# Nanobody design against an ADP-ribosyl-(dinitrogen reductase) hydrolase from Pseudomonadota

Target sequence: MKNLITSQSVLDHIWEKHQLRRVDVEECFLNHFESKYIEDDRTKNKTNPPTYWFISENHQSVRLKVACVFKDGHVYLKTAYPPNEVELSIYNNSK

Starting nanobody, numbered sequentially along the chain: QVQLQESGGGLVQPGGSLRLSCAASGRTFSRANPSWFRQAPGKEREFVAVAYKFGGFTFYADSVQGRFTVSRDDAKNTVYLQMNSLKPEDTAVYYCAIRALDVNGRPVTYWGQGTQVTVSS

The predicted pose of the binder on its target:
């Protein structure tokens, strides 16, 4: 997936904090079944282009939140981690 | 609850082109992200391409990037794979796949039956 861009600093962060690798993120994209994305539009987290996030799972059925930016035909990974109950509720209730 | 049917496979010379189709029935896939996988003899099934609904975004395996193009026609419940500059290593059974909810509300992957692509030197 060459158009999934994962900087080394992002990869180091998700490994150190959550023991996640690029392949876990790739699997989350492949397992994303509703094409549902939530914009992170909170004032302190607002970005240009906007950051979007979704909840999916890897091939080991570990539930993961993936946050990314879409720009010029590429997807830039911002972070990935197991979601909390608030994030699950927001995602499940969104359209 | 979703049935997938691939077509368009065949025998082609190296450097040739083929266009695969996958039609879905039972449910619309307008919110889904239909994808292509392939399995060569003696190898594990591998990802090829995915056509996201969100933003019209596409992902490709590194081995096919720049040669293959995935597209979708939601009105026809059909996903396509245009394969150009075919190589002998592209020889495989090609499967389309959709991840959707089953009758119990659980995410599952639905697979097509597969279509054979053979690139002979």
């Amino acid at each position: 997936m060459k158009n999934l861009i994962t900087s080394q600093s992002v990869l180091d962060h998700i490994w150190e904090k959550h023991q996640l690798r690029r392949v876990d993120v790739e699997e989350c994209f492949l397992n994303h079944f509703e094409s549902k994305y939530i914009e992170d539009d909170r004032t302190k987290n607002k970005t240009n282009p906007p950051t979007y996030w979704f909840i999916s799972e890897n091939h080991q059925s570990v539930r993961l939140k993936v946050a990314c930016v879409f720009k010029d035909g590429h997807v830039y990974l911002k972070t990935a981690y197991p979601p909390n109950e608030v994030e699950l509720s927001i995602y499940n209730n969104s359209k | 609850q979703v049935q997938l049917q691939e077509s368009g496979g065949g025998l082609v010379q190296p450097g040739g082109s083929l266009r695969l189709s996958c039609a879905a029935s039972g449910r619309t896939f307008s919110r889904a992200n239909p994808s292509w996988f392939r399995q060569a003899p003696g190898k594990e099934r591998e990802f090829v391409a995915v056509a996201y609904k969100f933003g019209g975004f596409t992902f490709y395996a590194d081995s096919v990037q720049g040669r293959f193009t995935v597209s979708r026609d939601d009105a026809k419940n059909t996903v396509y794979l245009q394969m150009n500059s075919l190589k002998p290593e592209d020889t495989a059974v090609y499967y389309c796949a959709i991840r959707a909810l089953d009758v119990n509300g659980r995410p599952v992957t639905y697979w097509g039956q597969g279509t054979q692509v053979t690139v002979s030197s």

Every structure and outcome here is computed, and none has been confirmed by experiment.

## Mutant 1

Q: Binder N33, in CDR1, hydrogen-bonds to target S35 and the H32 backbone. Binder R99, in CDR3, bonds to the target's N31 backbone, lies against F33 and forms a salt bridge with E57. What would you anticipate from N33L/R99N?

A: A steep decline in predicted binding, with no reliable pose. Leucine's side chain cannot hydrogen-bond and asparagine is short and uncharged, so either mutation could be responsible. The starting design remains the incumbent.

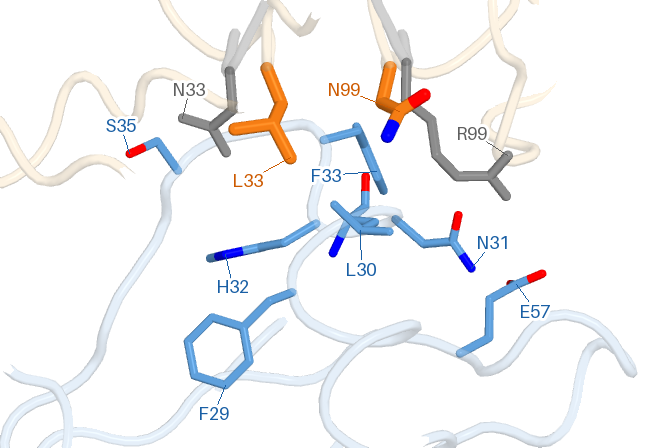
N33L/R99N laid onto the incumbent's pose near target N31, H32, S35 and E57, with old side chains gray, new ones orange and target residues blue. Dashes in these pictures mark polar contacts in a single prediction; the discussion ignores those that don't recur across predictions.

## Mutant 2

Q: Binder A32 grazes target F33. Binder F54, in CDR2, rests on target Y37, Y52 and F70, and its backbone bonds to S35. What does A32V/F54L do to the interaction?

A: It loosens the modelled interaction. V32 brushes target S35, while L54 keeps the aromatic neighbours but loses the backbone bond. Hydrogen bonds from binder N33 and Y60 also go. Leucine may fill this aromatic patch less well, though valine could share the blame.

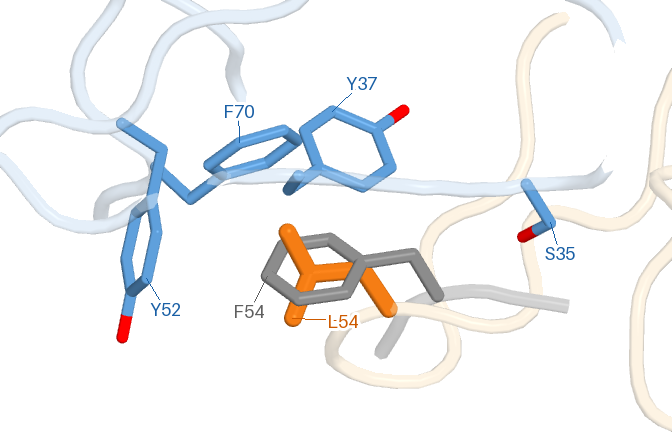
F54L beside target S35, Y37, Y52 and F70.

## Mutant 3

Q: Binder F57, in CDR2, covers target F70, G73, H74 and V75, while binder R99 engages target N31, F33 and E57. Does F57L/R99N attach better than the incumbent?

A: No, it is predicted to attach far less well and finds no convincing placement. Sharing R99N with mutant 1 makes that mutation a suspect, without proving it.

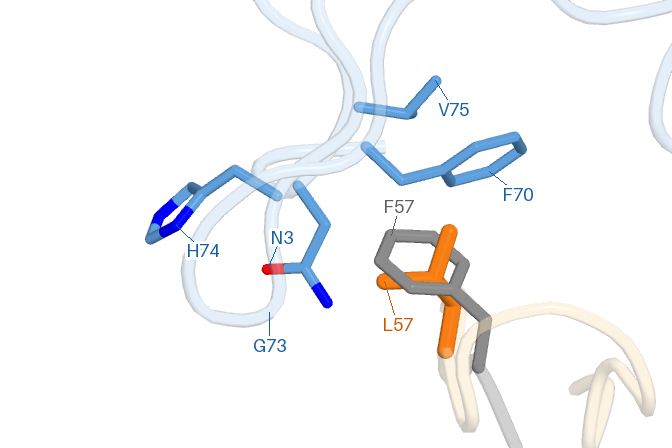
F57L near target F70, G73, H74 and V75.

## Mutant 4

Q: Binder R99 offers a hydrogen bond to target N31, packing against N31 and F33, and a charge opposite E57. Does binding survive R99Y intact?

A: No, predicted binding weakens sharply. Tyrosine keeps the packing but neither polar link, and binder F47 and Y60 lose touch with target M1. A rigid ring may sit awkwardly here and shift the whole nanobody.

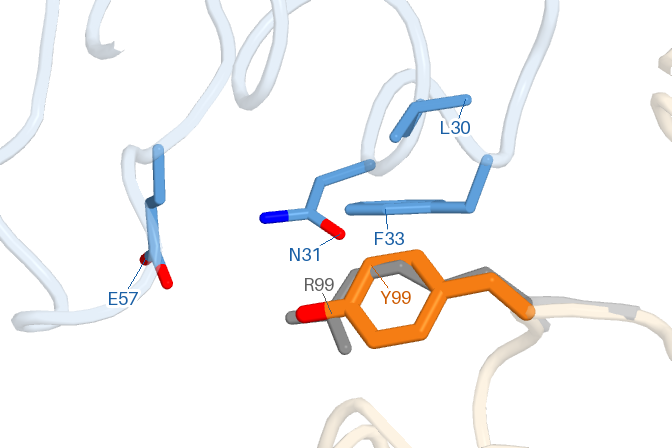
R99Y near target L30, N31, F33 and E57.

## Mutant 5

Q: F57L/R99W replaces the binder's ring over target F70 and V75 and its arginine facing target F33 and E57. Should it bind better or worse than the incumbent?

A: Much worse, by prediction, and no dependable complex emerges. Tryptophan may repeat tyrosine's trouble with bulk, but F57L could also contribute.

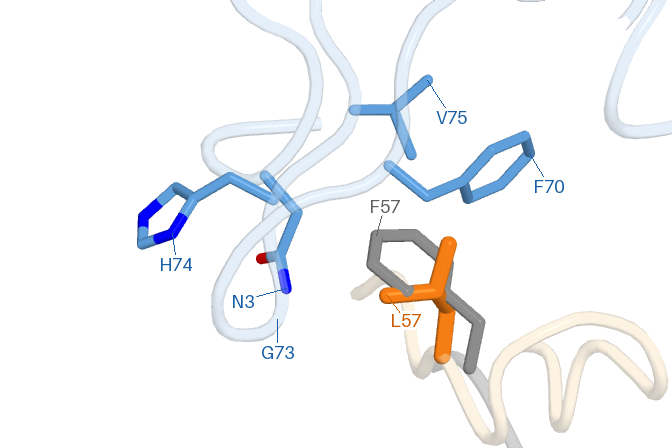
F57L with target F70, G73, H74 and V75.

## Mutant 6

Q: Binder F57 spans target F70, G73, H74 and V75. What would you expect from F57I?

A: An improvement in predicted binding, so F57I enters the incumbent. Isoleucine keeps target F70, G73 and V75 but leaves H74, and binder F47 and D62 let go of target M1. These losses do not explain the gain; perhaps a compact, branched side chain fits the hydrophobic patch more comfortably.

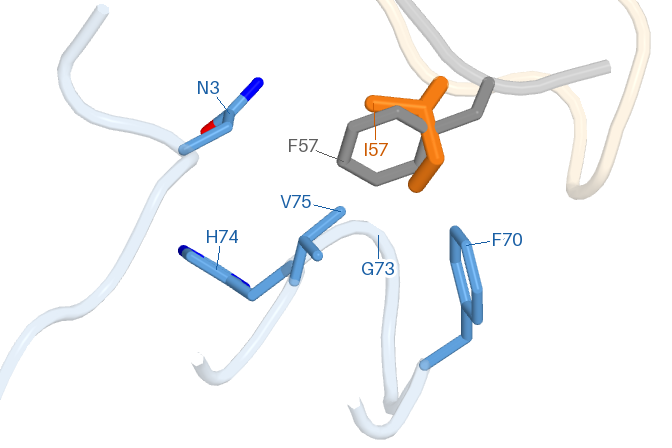
F57I against target F70, G73, H74 and V75.

## Mutant 7

Q: Binder F59, in CDR2, nestles among target M1, N3, L4, F29 and V75. Binder L101, in CDR3, leans on target F33. How does F59Y/L101Q affect the interaction?

A: The modelled interaction loosens drastically, leaving no trustworthy pose. Both mutations add polar groups at hydrophobic contacts. A hydroxyl may be costly to bury at position 59, though its effect is not isolated.

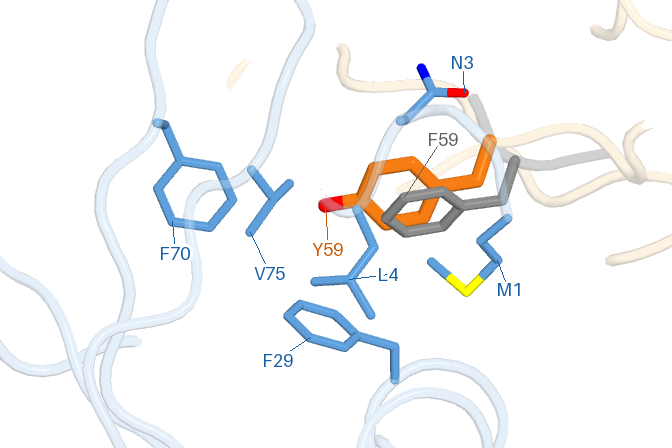
F59Y among target M1, N3, L4, F29 and V75.

## Mutant 8

Q: Binder F54 meets target Y37, Y52 and F70, and binder F59 occupies the site around target L4, F29 and V75. Is attachment better after F54D/F59K?

A: No, predicted attachment is far poorer, and the binder cannot be placed with confidence. Putting charges at these largely nonpolar sites probably sacrifices packing and adds the cost of shedding water.

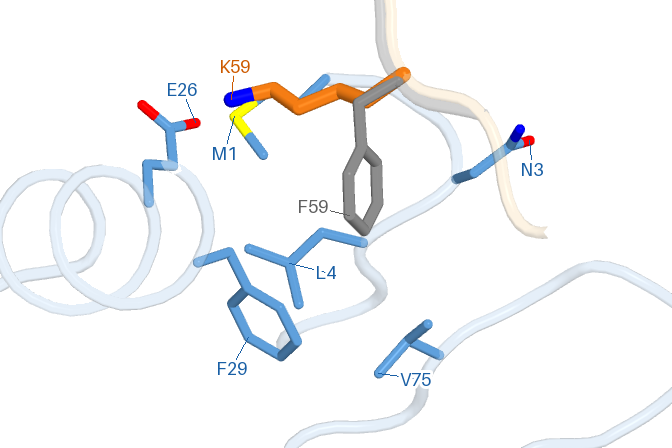
F59K laid onto the incumbent's pose near target M1, L4, E26, F29 and V75.

## Mutant 9

Q: Binder P107, in CDR3, sits against target F33. Does binding come through P107L intact?

A: No, it is predicted to weaken. Leucine still reaches target F33, but binder R99 loses that contact and its bond to target N31, and binder Y52 loses its bond to target F29. The longer side chain may crowd its neighbours.

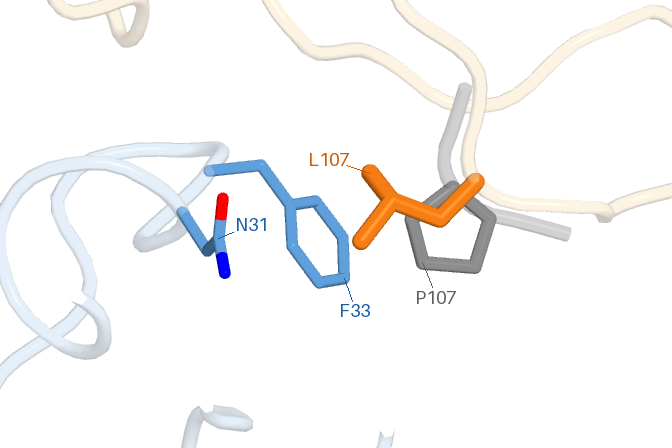
P107L beside target N31 and F33.

## Mutant 10

Q: Binder Y52, in CDR2, lies on target F29 and bonds to its backbone. Binder I57 touches target F70, G73 and V75. Is Y52L/I57H a better or worse candidate to order?

A: Far worse in predicted binding. L52 only skims target Y37, and H57 retains just F70, although binder F47 and D62 regain target M1. The lost hydrogen bond and the thinner hydrophobic packing are both plausible causes.

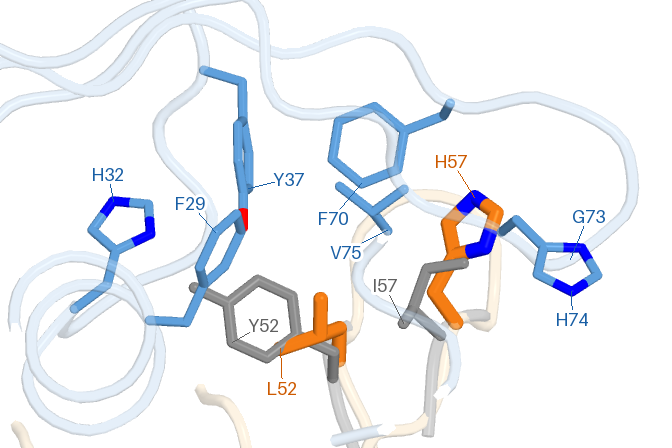
Y52L/I57H near target F29, Y37, F70, G73 and V75.

## Mutant 11

Q: Binder R31, in CDR1, makes a backbone-to-backbone hydrogen bond with target S35. What do you anticipate from R31K?

A: Essentially no change in predicted binding, so the incumbent stays. The bond persists, as one might expect when it uses only main-chain atoms and the replacement keeps the charge.

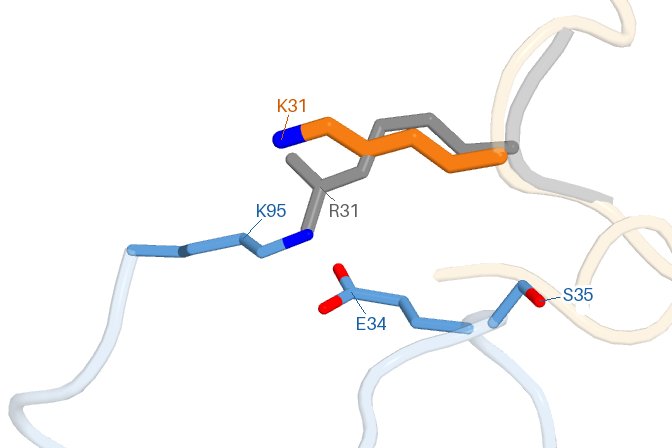
R31K near target E34, S35 and K95.

## Mutant 12

Q: Binder F54 contacts target Y37, Y52 and F70, and binder F59 contacts target M1, N3, L4, F29 and V75. What does F54Y/F59L do to the interaction?

A: It greatly loosens the predicted interaction. Y54 holds only target Y37, and L59 no longer reaches L4 or V75. Renewed contacts from binder F47 and D62 to target M1 do not compensate. Even conservative swaps seem to spoil the fit, at one site or both.

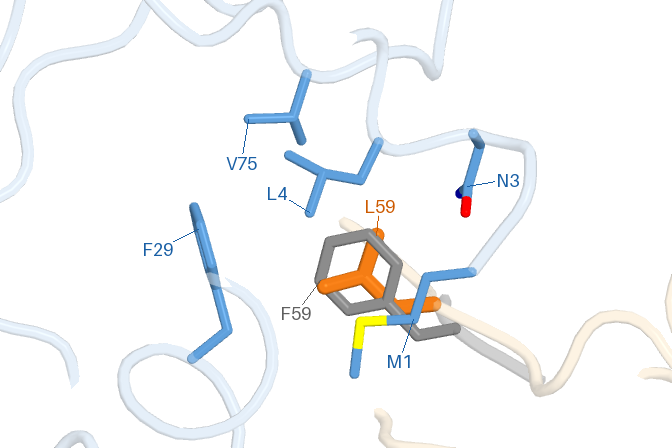
F59L among target M1, N3, L4, F29 and V75.

## Mutant 13

Q: Binder R31 bonds to target S35 through the backbone, and binder K53, in CDR2, rests against the same serine. Does R31K/K53A attach better?

A: No, about as before in the prediction, and neither mutation is kept. K31 preserves its bond, and A53 makes a backbone bond to target S35. Since R31K alone is neutral, the lysine side chain at 53 appears dispensable.

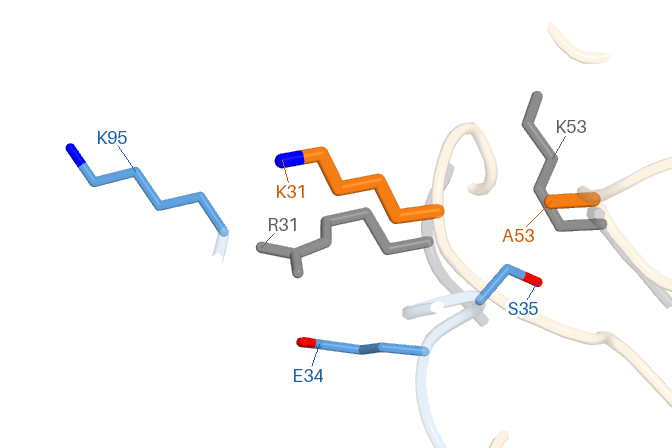
R31K/K53A near target E34, S35 and K95.

## Mutant 14

Q: Binder Y52 contacts target F29 and bonds to its backbone, while binder L101 touches target F33. Does binding survive Y52K/L101R?

A: Yes, and it is predicted to improve, so both mutations join the incumbent. K52 bonds to the backbones of target F29 and H32. R101 keeps target F33 and adds a salt bridge to E34. Nearby bonds rearrange, with binder R31 and R99 losing theirs to target S35 and N31. Long, positively charged side chains may suit these carbonyl and acidic groups, but the credit cannot be divided.

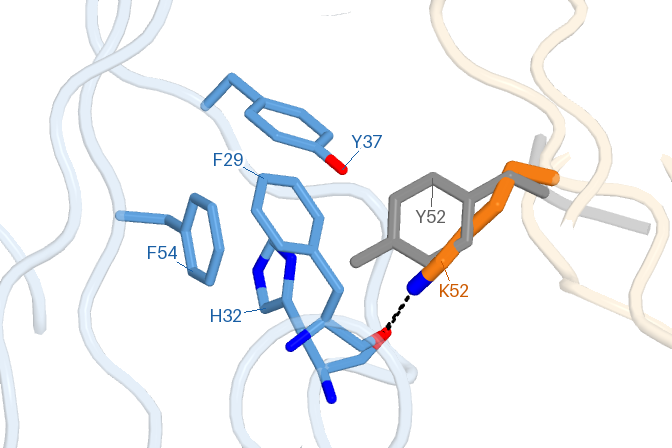
Y52K near target F29, H32 and Y37.

## Mutant 15

Q: In the incumbent, binder F54 lies against target Y37, Y52 and F70, and binder R99 touches only target F33. Would F54I/R99L bind better or worse?

A: Predicted binding drops heavily, with no credible pose. Losing the ring at 54 is a possible cause, in line with mutant 2, but R99L is not tested separately.

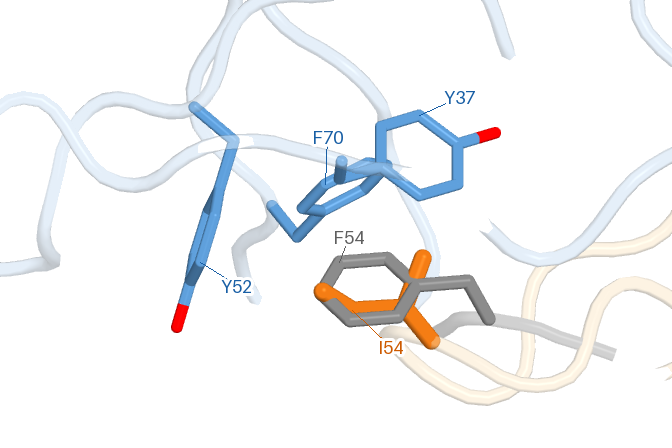
F54I beside target Y37, Y52 and F70.

## Mutant 16

Q: Binder G55, in CDR2, makes only glancing contact with target F70, and binder P107 meets target F33. What outcome would you expect from G55R/P107V?

A: Better predicted binding, and both mutations are carried forward. R55 lies along target F70 and hydrogen-bonds to target Y52, while V107 keeps F33. Binder R99 regains its links to target N31 and E57, although binder R101 loses its salt bridge. Arginine may fill unused space, and valine may crowd less than leucine, but neither effect is isolated.

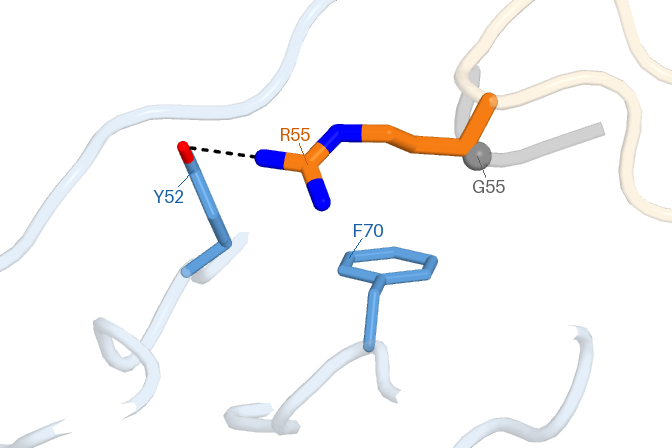
G55R beside target Y52 and F70.

## Mutant 17

Q: Binder R99 now bonds to the target's N31 backbone, touches F33 and pairs with E57. What does R99I do to the interaction?

A: Nothing notable; the modelled interaction holds, and the incumbent is unchanged. Isoleucine keeps only target F33, so the polar links look dispensable in this background. The cost of R99Y may reflect ring shape, or the earlier design's different surroundings.

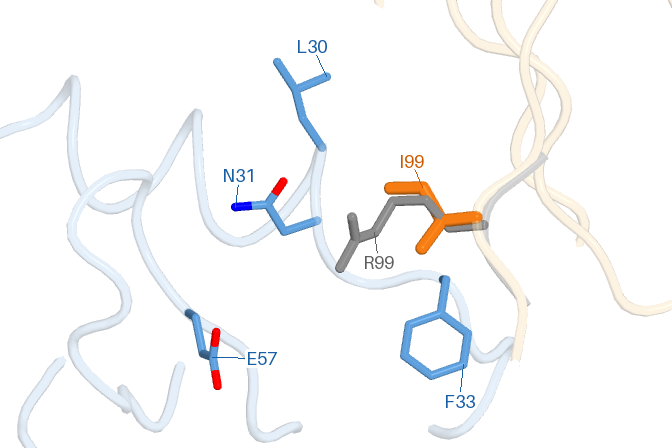
R99I near target L30, N31, F33 and E57.

## Mutant 18

Q: Binder T58 bonds through its backbone to target N3, and binder F59 sits among target M1, N3, L4, F29 and V75. Does T58K/F59T attach better than the incumbent?

A: No, it is predicted to attach much less well, without a reliable pose. Threonine is probably too small and polar to replace the ring, although T58K may contribute.

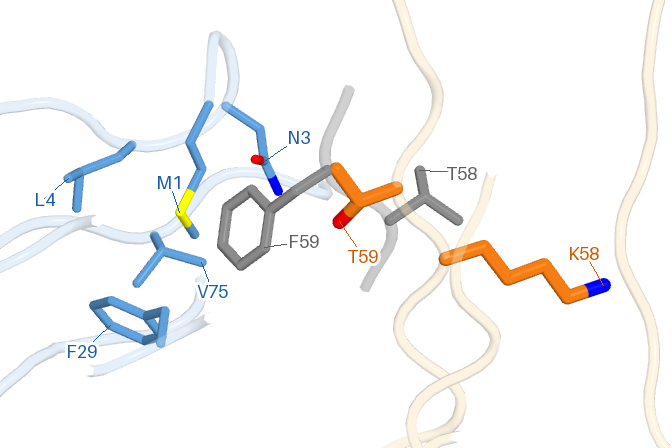
T58K/F59T near target M1, N3, L4, F29 and V75.

## The best design and what the target wants

Mutant 16 is the best overall, carrying Y52K/G55R/F57I/L101R/P107V relative to the start. Its predicted binding is far better than the starting nanobody's, and its interface is modelled with confidence.

Final sequence: QVQLQESGGGLVQPGGSLRLSCAASGRTFSRANPSWFRQAPGKEREFVAVAKKFRGITFYADSVQGRFTVSRDDAKNTVYLQMNSLKPEDTAVYYCAIRARDVNGRVVTYWGQGTQVTVSS

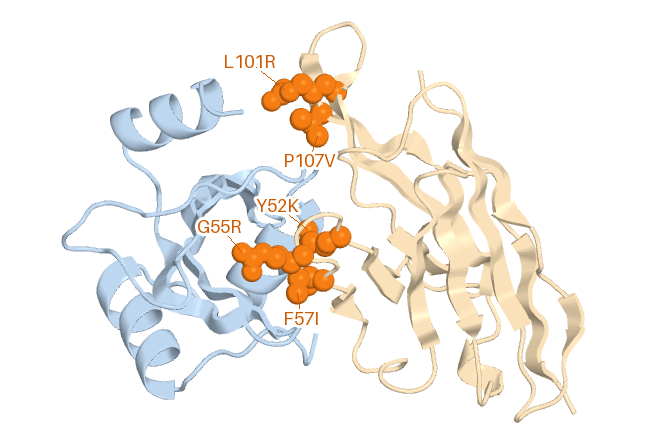
The final complex, with the target pale blue, the binder pale orange and side chains that differ from the start as orange spheres.

The predictions favor a hydrophobic core in CDR2: binder F54 against target Y37, Y52 and F70, binder I57 over target F70, G73 and V75, and binder F59 among target L4, F29 and V75. Every mutant replacing F54 or F59 fares worse, though always with another mutation present. Isoleucine at 57 is the only gain traced to a single change.

Around that core, the predictions favor long, positively charged side chains at binder 52, 55 and 101, each introduced as part of a pair. CDR3 gathers around target F33, with arginine or isoleucine at 99 and a compact proline or valine at 107. Binder N33 hydrogen-bonds to target H32 and S35, and framework Y60 and D62 hold target M1. Binder 31 accepts lysine, and 53 accepts alanine.

The predictions argue against charged or smaller residues at binder 54 and 59, aromatic rings at 99 and leucine at 107. They also caution against judging a design by its salt bridges, since one can disappear while modelled binding holds or improves.